The target is a DUF736 domain-containing protein.

Target sequence: MKIGTFTKTDDGTFTGRIATLNLTADLIFQPAGDKTNDKAPDFRVVSANTNAECGAGWHEMSRNNKPYISVKIDDPSFAYPIWAALTRDDSGELSLYWDRPKAKRNDPSDTADQGETL

Starting nanobody (VHH) sequence, numbered sequentially rather than by an antibody scheme: QVQLVESGGGVVQPGRSLRLSCAASGSISYIVDMGWYRQAPGKQRELVASIFVPDGYTNYADSVKGRFTISRDNSKNTMYLQMNSLKPEDTAVYYCYADAYSATSSGGYSKDTYWGQGTQVTVSS

Here is the predicted structure of the unmutated complex.
Amino acid sequence: MKIGTFTKTDDGTFTGRIATLNLTADLIFQPAGDKTNDKAPDFRVVSANTNAECGAGWHEMSRNNKPYISVKIDDPSFAYPIWAALTRDDSGELSLYWDRPKAKRNDPSDTADQGETL
Amino acid sequence: QVQLVESGGGVVQPGRSLRLSCAASGSISYIVDMGWYRQAPGKQRELVASIFVPDGYTNYADSVKGRFTISRDNSKNTMYLQMNSLKPEDTAVYYCYADAYSATSSGGYSKDTYWGQGTQVTVSS
């Protein structure tokens, strides 16, 4: 499902909007600078309206040599983080795509990542 | 962990059809890429068909374009490979795969590749 449209700027920043039935957000994907390891994010995801950091992004490549950015976005109002892919569609437009996470019925183990207690 | 279970392989005559299935199960996972590889005796494993799950983009090896169709049933978390007009050179072990993100207990994420056990397809007269 396409949930947003973005534009890449000259400094490697992406700016755009998520617009779904109940979610509207202006976002900036800022380059995170030099990585300390392979798993460190390539991007910080920031709300354009509040300047709050709300996620991270990673450069990725599909098996078909299609480049994309894997994006995680989270908010206290979400039941689960949004995982999405930013990629160019056939028209050349940068689009953010989301698909519902998959689980089999009666799966006994789905440990969500939990914060430490204070 | 994601588990993949394949079915639908067998022995068929040239020009006939088979439908392979791959069912995914396990932990909640964000599957980003799914598809089929095959390996014939004495050859390297080769990509046959794939779906980039976010936008549904499909790709096929040149040798199977127009004959094979990859699809997903989102309601059953199952992927299919419809193989039409089968030829002797399609004889191989067929493997499904999935690339998936999973949350880690440490607050990170992991992208891993999962493989099915393989199913034999034999095309002979």

All structures and outcomes here are computed predictions, untested by experiment.

## Mutant 1: G26S

G26S, in the binder's CDR1, leaves predicted affinity about the same. The glycine only grazes target A103 and K104, and the serine finds no lasting partner. Its hydroxyl could form a hydrogen bond, but here it appears to add nothing. The starting sequence remains the best design so far.

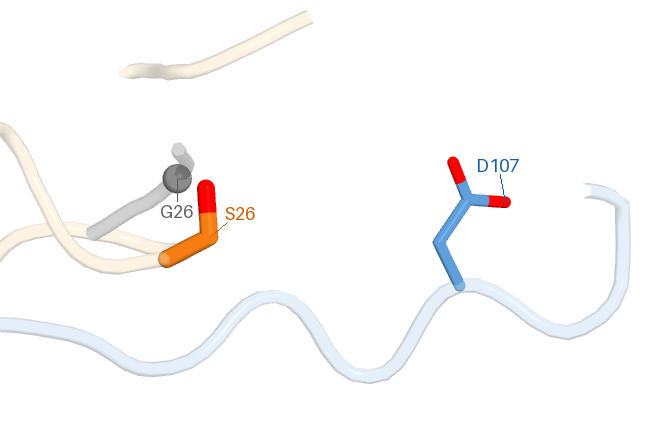
G26S is shown with the old side chain in gray, the new one in orange and target D107 in blue. Only one of the repeated predictions is pictured each time, with dashes for its possible hydrogen bonds; a bond that most other predictions lack is treated as absent in the text.

## Mutant 2: S105A

With S105A installed in CDR3, the nanobody is predicted to be a roughly equivalent binder. Neither serine nor alanine stays in contact with the target. Elsewhere, binder D33 loses its hydrogen bond to the backbone of target R63, apparently at little cost. The mutation is not kept.

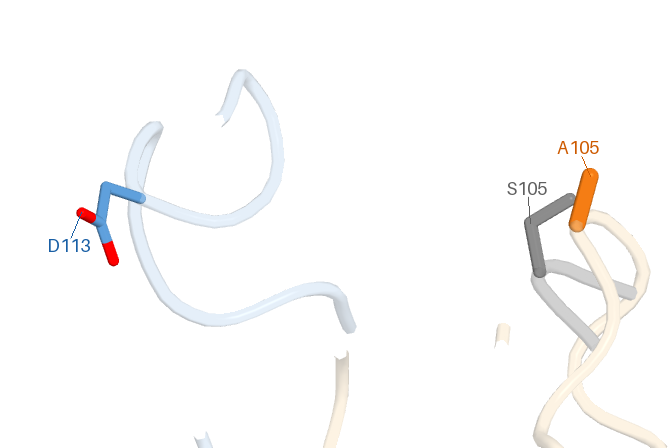
S105A is shown with target D113.

## Mutant 3: P54I

The P54I mutant, altered in CDR2, is predicted to bind worse than the best design so far. Proline rests against target strand residues A85 and Y97, and isoleucine does the same, so the contacts do not explain the loss. One possibility is that the proline ring, which restricts the backbone, holds the loop in a useful shape. Proline stays.

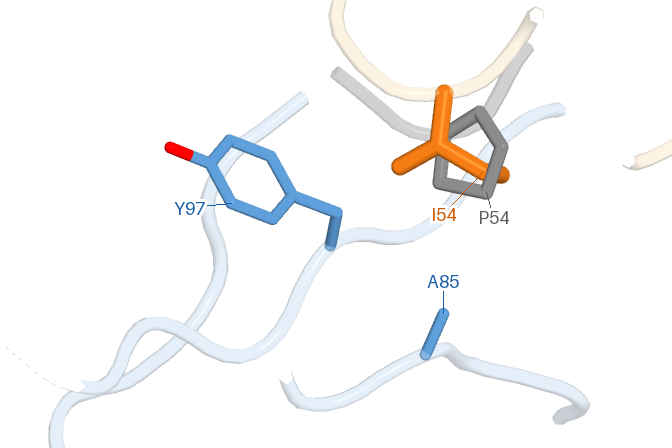
P54I is shown with target A85 and Y97.

## Mutant 4: S27G

S27G, in CDR1, is essentially neutral for predicted binding. Serine brushes target K102, while glycine brushes K104 in the same target loop. With so little contact to begin with, the side chain seems dispensable, but its removal brings no advantage and is not carried forward.

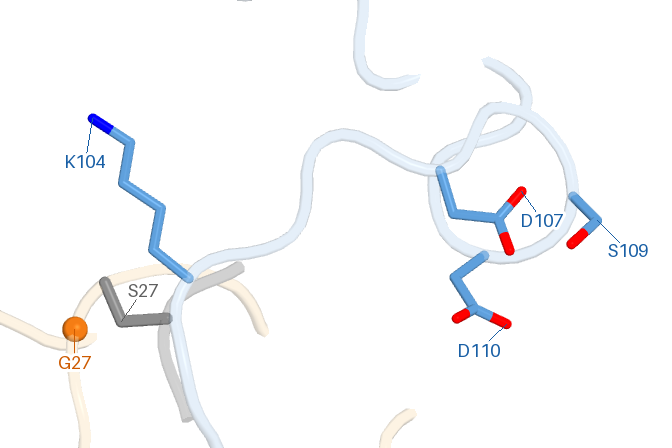
S27G is shown with target K104, D107, S109 and D110.

## Mutant 5: D33N

D33N, in CDR1, lowers predicted affinity. Aspartate lies against target R63 and hydrogen bonds to its backbone; asparagine keeps the packing but loses the bond. Since that bond also disappears in S105A without evident harm, the loss of negative charge beside the arginine may be the more important change. Aspartate is retained.

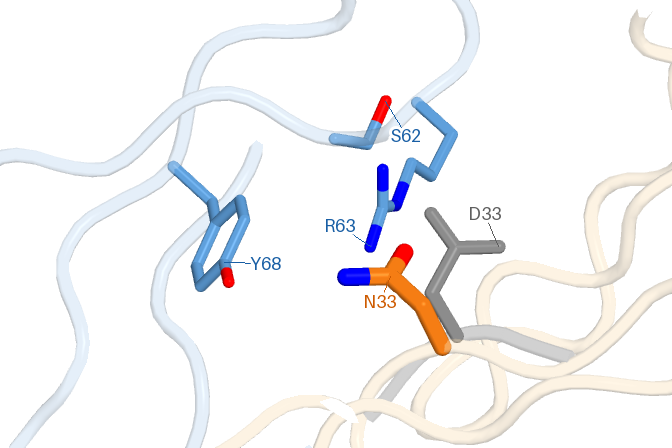
D33N is shown with target S62, R63 and Y68.

## Mutant 6: D99W

With D99W in its CDR3, the nanobody is expected to be an inferior binder. Binder D99 forms a salt bridge with target R63, whereas tryptophan only skims target R63 and Y68. New packing appears between binder F52 and target N64, and between binder T113 and target R63, but it seems a poor substitute for a charge pair. The mutation is dropped.

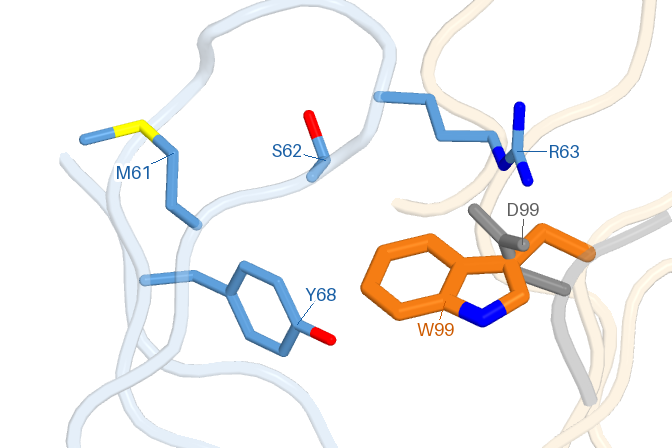
Binder mutation D99W is shown with target M61, S62, R63 and Y68.

## Mutant 7: S106N

The S106N mutant is modelled to bind about as well as the best design so far. This CDR3 position has no persistent contact with the target as either serine or asparagine, so exchanging one small polar group for another plausibly matters little. The starting sequence still stands.

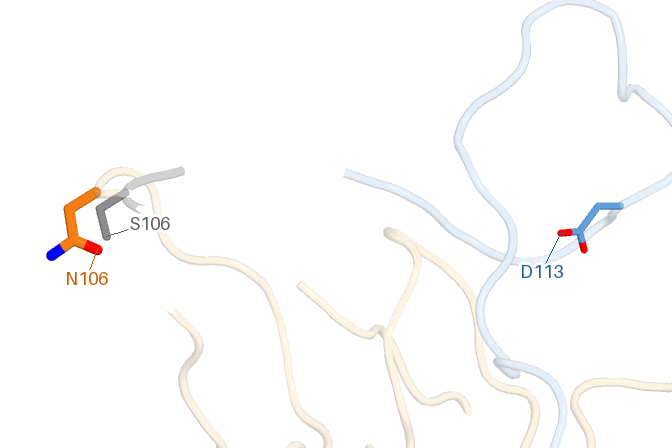
S106N is shown with target D113.

## Mutant 8: S105G

S105G, in CDR3, is a gain for predicted binding. Neither residue engages the target steadily, so direct contacts offer no explanation. Because alanine at this position is neutral, simply removing the hydroxyl is unlikely to be the cause. Glycine may instead allow a backbone conformation that both serine and alanine disfavor. This mutant becomes the best design so far.

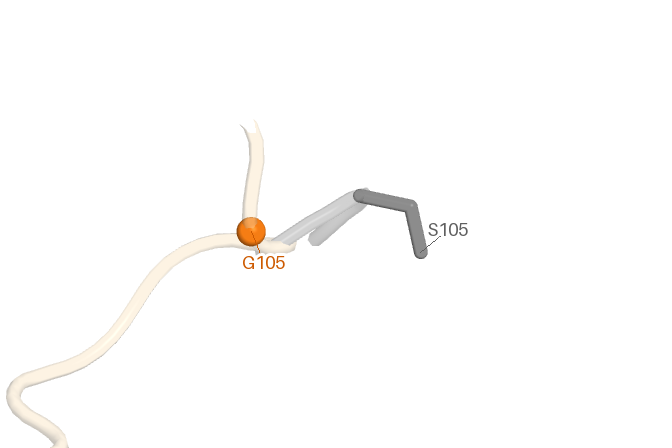
S105G is shown with the old binder laid onto the new pose and no target residue near enough to draw.

## Mutant 9: D33E

D33E, added to the S105G design, raises predicted affinity. In this background the aspartate makes only glancing contact with target S62 and R63. Glutamate packs against both and hydrogen bonds to the backbone of that arginine. Its extra methylene probably supplies reach while preserving the charge that asparagine lacks.

The pose also shifts, so the benefit may not be wholly local. Binder S110 and K111 gain packing against target K39 and E60, respectively. Meanwhile binder I28 leaves target Y80 and P101, and binder Y30 loses a hydrogen bond to the backbone of target P81. D33E+S105G is now the best design so far.

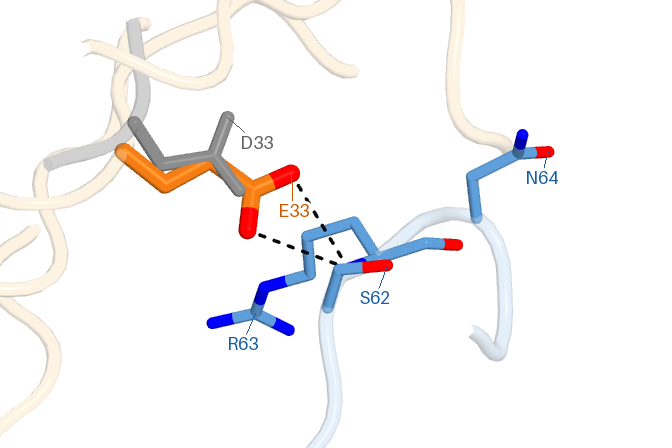
D33E is shown with target S62, R63 and N64.

## Mutant 10: P54F

With P54F installed, the nanobody is predicted to be a poorer binder. Phenylalanine keeps the proline's contacts with target A85 and Y97 and extends to target A84, W98 and D99. The pose shifts, however, and although binder I28 and S29 find new contacts, binder V32 comes away from target Y68. The larger ring may fit only by unsettling the rest of the interface. The mutation is set aside.

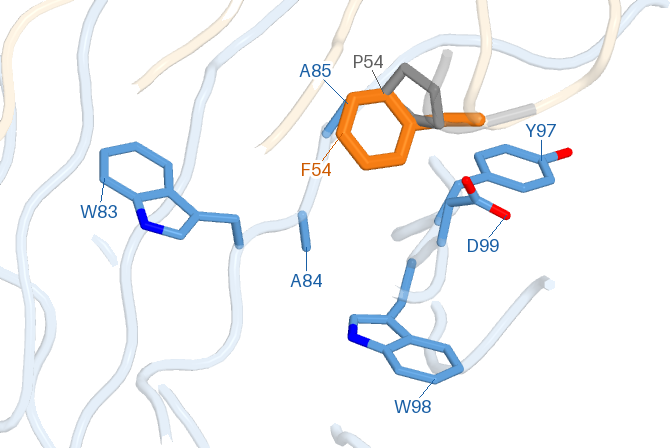
P54F is shown with target W83, A84, A85, Y97, W98 and D99.

## Mutant 11: S29D

The S29D mutant, altered in CDR1, is predicted to bind better than the best design so far. Serine grazes target W83, and aspartate adds only a light touch on target K104. The clearer change is in the framework, where binder K76 gains a salt bridge to target D99, a hydrogen bond to the backbone of target R100 and packing against target K102.

A negative charge may suit this lysine- and arginine-rich target loop and help it settle against the framework, which would make the benefit largely indirect. S29D+D33E+S105G becomes the best design so far.

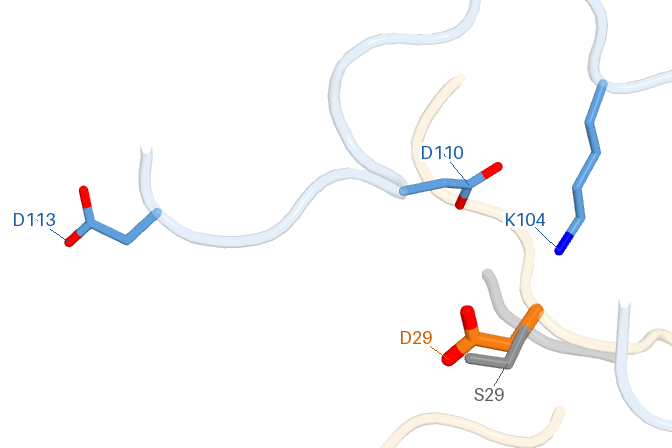
S29D is shown with target K104, D110 and D113.

## Mutant 12: G26N

G26N makes little difference to computed binding. In this background glycine has no stable target contact, while asparagine lies against target K104 and R105, hydrogen bonding to the lysine through its own backbone and to the arginine's backbone through its side chain. Contacts also rearrange at binder A24 and S25, and binder Y101 loses its packing against target W58. Gains and losses may cancel, particularly as exposed polar groups must give up water to pair. Glycine stays.

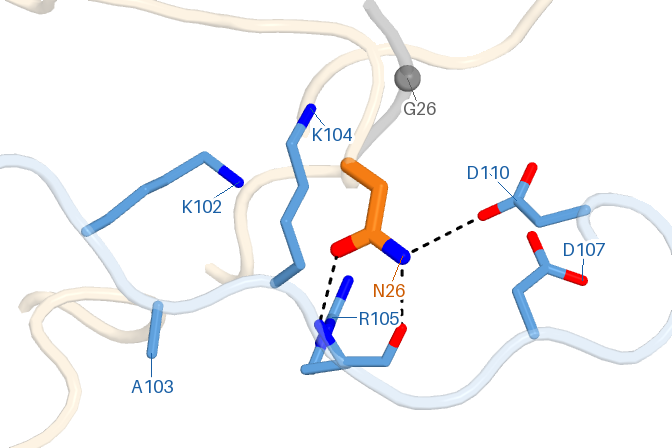
G26N is shown with target K102, A103, K104, R105, D107 and D110.

## Mutant 13: F52W

F52W, in CDR2, sharply lowers predicted affinity. Phenylalanine fits against target S62, Y68 and A85. Tryptophan keeps the latter two but trades the serine for target T87. Elsewhere, binder K76 loses its hydrogen bond to the backbone of target R100, while the backbone of binder K111 gains one to target K39. Since both side chains are aromatic, the indole's size or shape is the likely difficulty. The mutation is discarded.

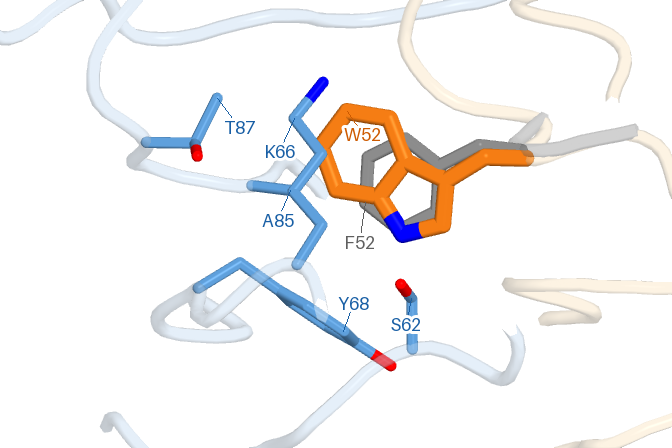
F52W is shown with target S62, K66, Y68, A85 and T87.

## Mutant 14: Y30M

With Y30M in CDR1, the nanobody is expected to be a far weaker binder. Tyrosine rests against target W83; methionine touches both that residue and target A84, but the pose shifts. Despite new contacts at binder I28, D29 and S50, binder A24, E33 and L47 lose interactions with target K102, S62 and R63, respectively. A rigid aromatic ring against the tryptophan may position the binder in a way that a flexible chain cannot. Tyrosine is retained.

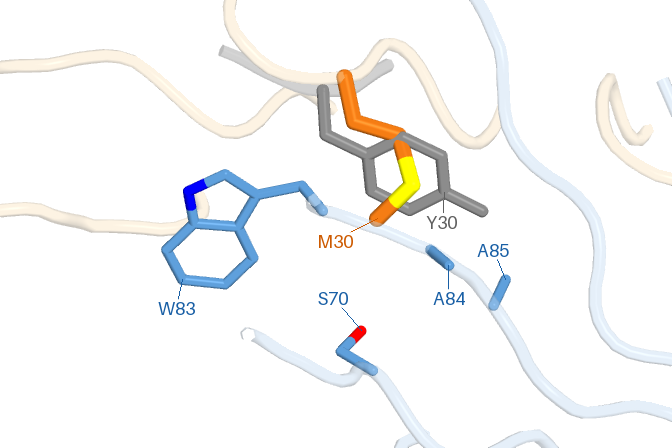
Y30M is shown with target S70, W83, A84 and A85, with the old binder laid onto the new pose.

## Mutant 15: P54Y

The P54Y mutant is predicted to bind far worse than the best design so far. Like phenylalanine, tyrosine spreads beyond target A85 and Y97 to target A84, W98 and D99, and the pose moves. CDR1 gains contacts, but binder F52 parts from target A85, and binder A24 and L47 lose their hold on target K102 and R63. Isoleucine, phenylalanine and tyrosine all fare worse here, which suggests that proline's compactness or rigidity matters more than added surface. Proline again stays.

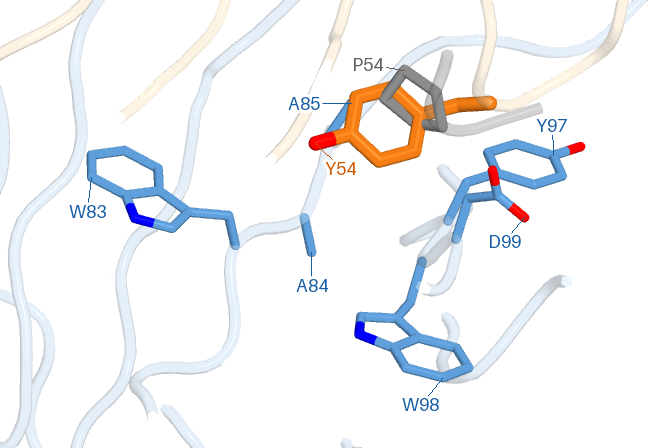
P54Y is shown with target W83, A84, A85, Y97, W98 and D99.

## Mutant 16: E33Q

E33Q is a loss for predicted binding. Glutamine preserves the glutamate's contact with target S62 and its hydrogen bond to the backbone of target R63, and even adds a bond to target Y68. It no longer packs against the arginine, however, and binder A24 loses its backbone hydrogen bond to target K102. As with D33N, an amide falls short of the matching acid, pointing to electrostatic attraction toward target R63 even without a direct salt bridge. Glutamate is kept.

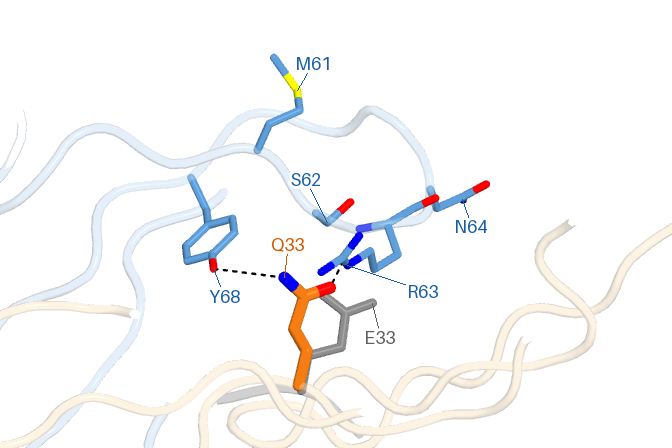
E33Q is shown with target M61, S62, R63, N64 and Y68.

## The final design

The best design overall is S29D+D33E+S105G. It is predicted to bind far better than the starting nanobody, and its interface is modelled with confidence.

Final sequence: QVQLVESGGGVVQPGRSLRLSCAASGSIDYIVEMGWYRQAPGKQRELVASIFVPDGYTNYADSVKGRFTISRDNSKNTMYLQMNSLKPEDTAVYYCYADAYSATGSGGYSKDTYWGQGTQVTVSS

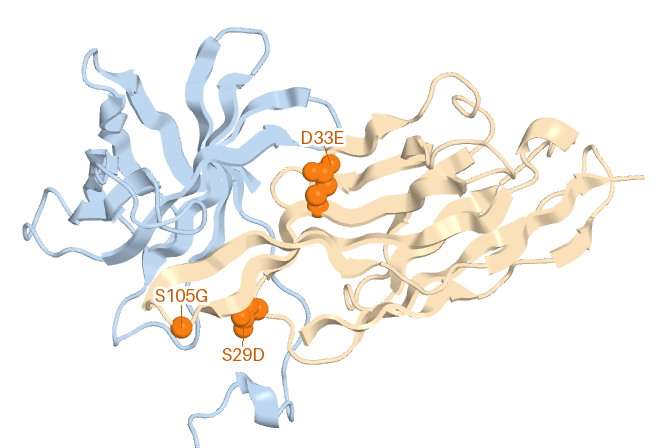
The whole final complex is shown with the target in pale blue, the binder in pale orange and the side chains changed by S29D+D33E+S105G as orange spheres.

## What the target wants from a binder

The predictions favor acidic side chains around target R63. Binder D99 supplies the salt bridge, and glutamate is the best residue tried at binder position 33. Binder Y37 and T113 hydrogen bond to the same arginine, while binder L47 and Y97 pack against it.

Over the target's strands, they favor rings of the appropriate size: binder Y30 against target W83, binder F52 against target S62, Y68 and A85, and the compact binder P54 against target A85 and Y97. Binder Y101 and Y109 also cover target W58 and W83. Salt bridges join binder R72 and K76 to target D99, binder K111 to target E60, and binder D112 to target K39. No mutant tests these two CDR3 tyrosines or these charge pairs directly.

Aspartate at binder position 29 and glycine at 105 are also favored, apparently for indirect reasons, whereas the mutations tried at 26, 27 and 106 make little difference. The predictions argue against removing the charge at binder position 33 or 99, enlarging 52 or 54, or replacing the ring at 30 with a flexible chain, even when the new residue touches more of the target.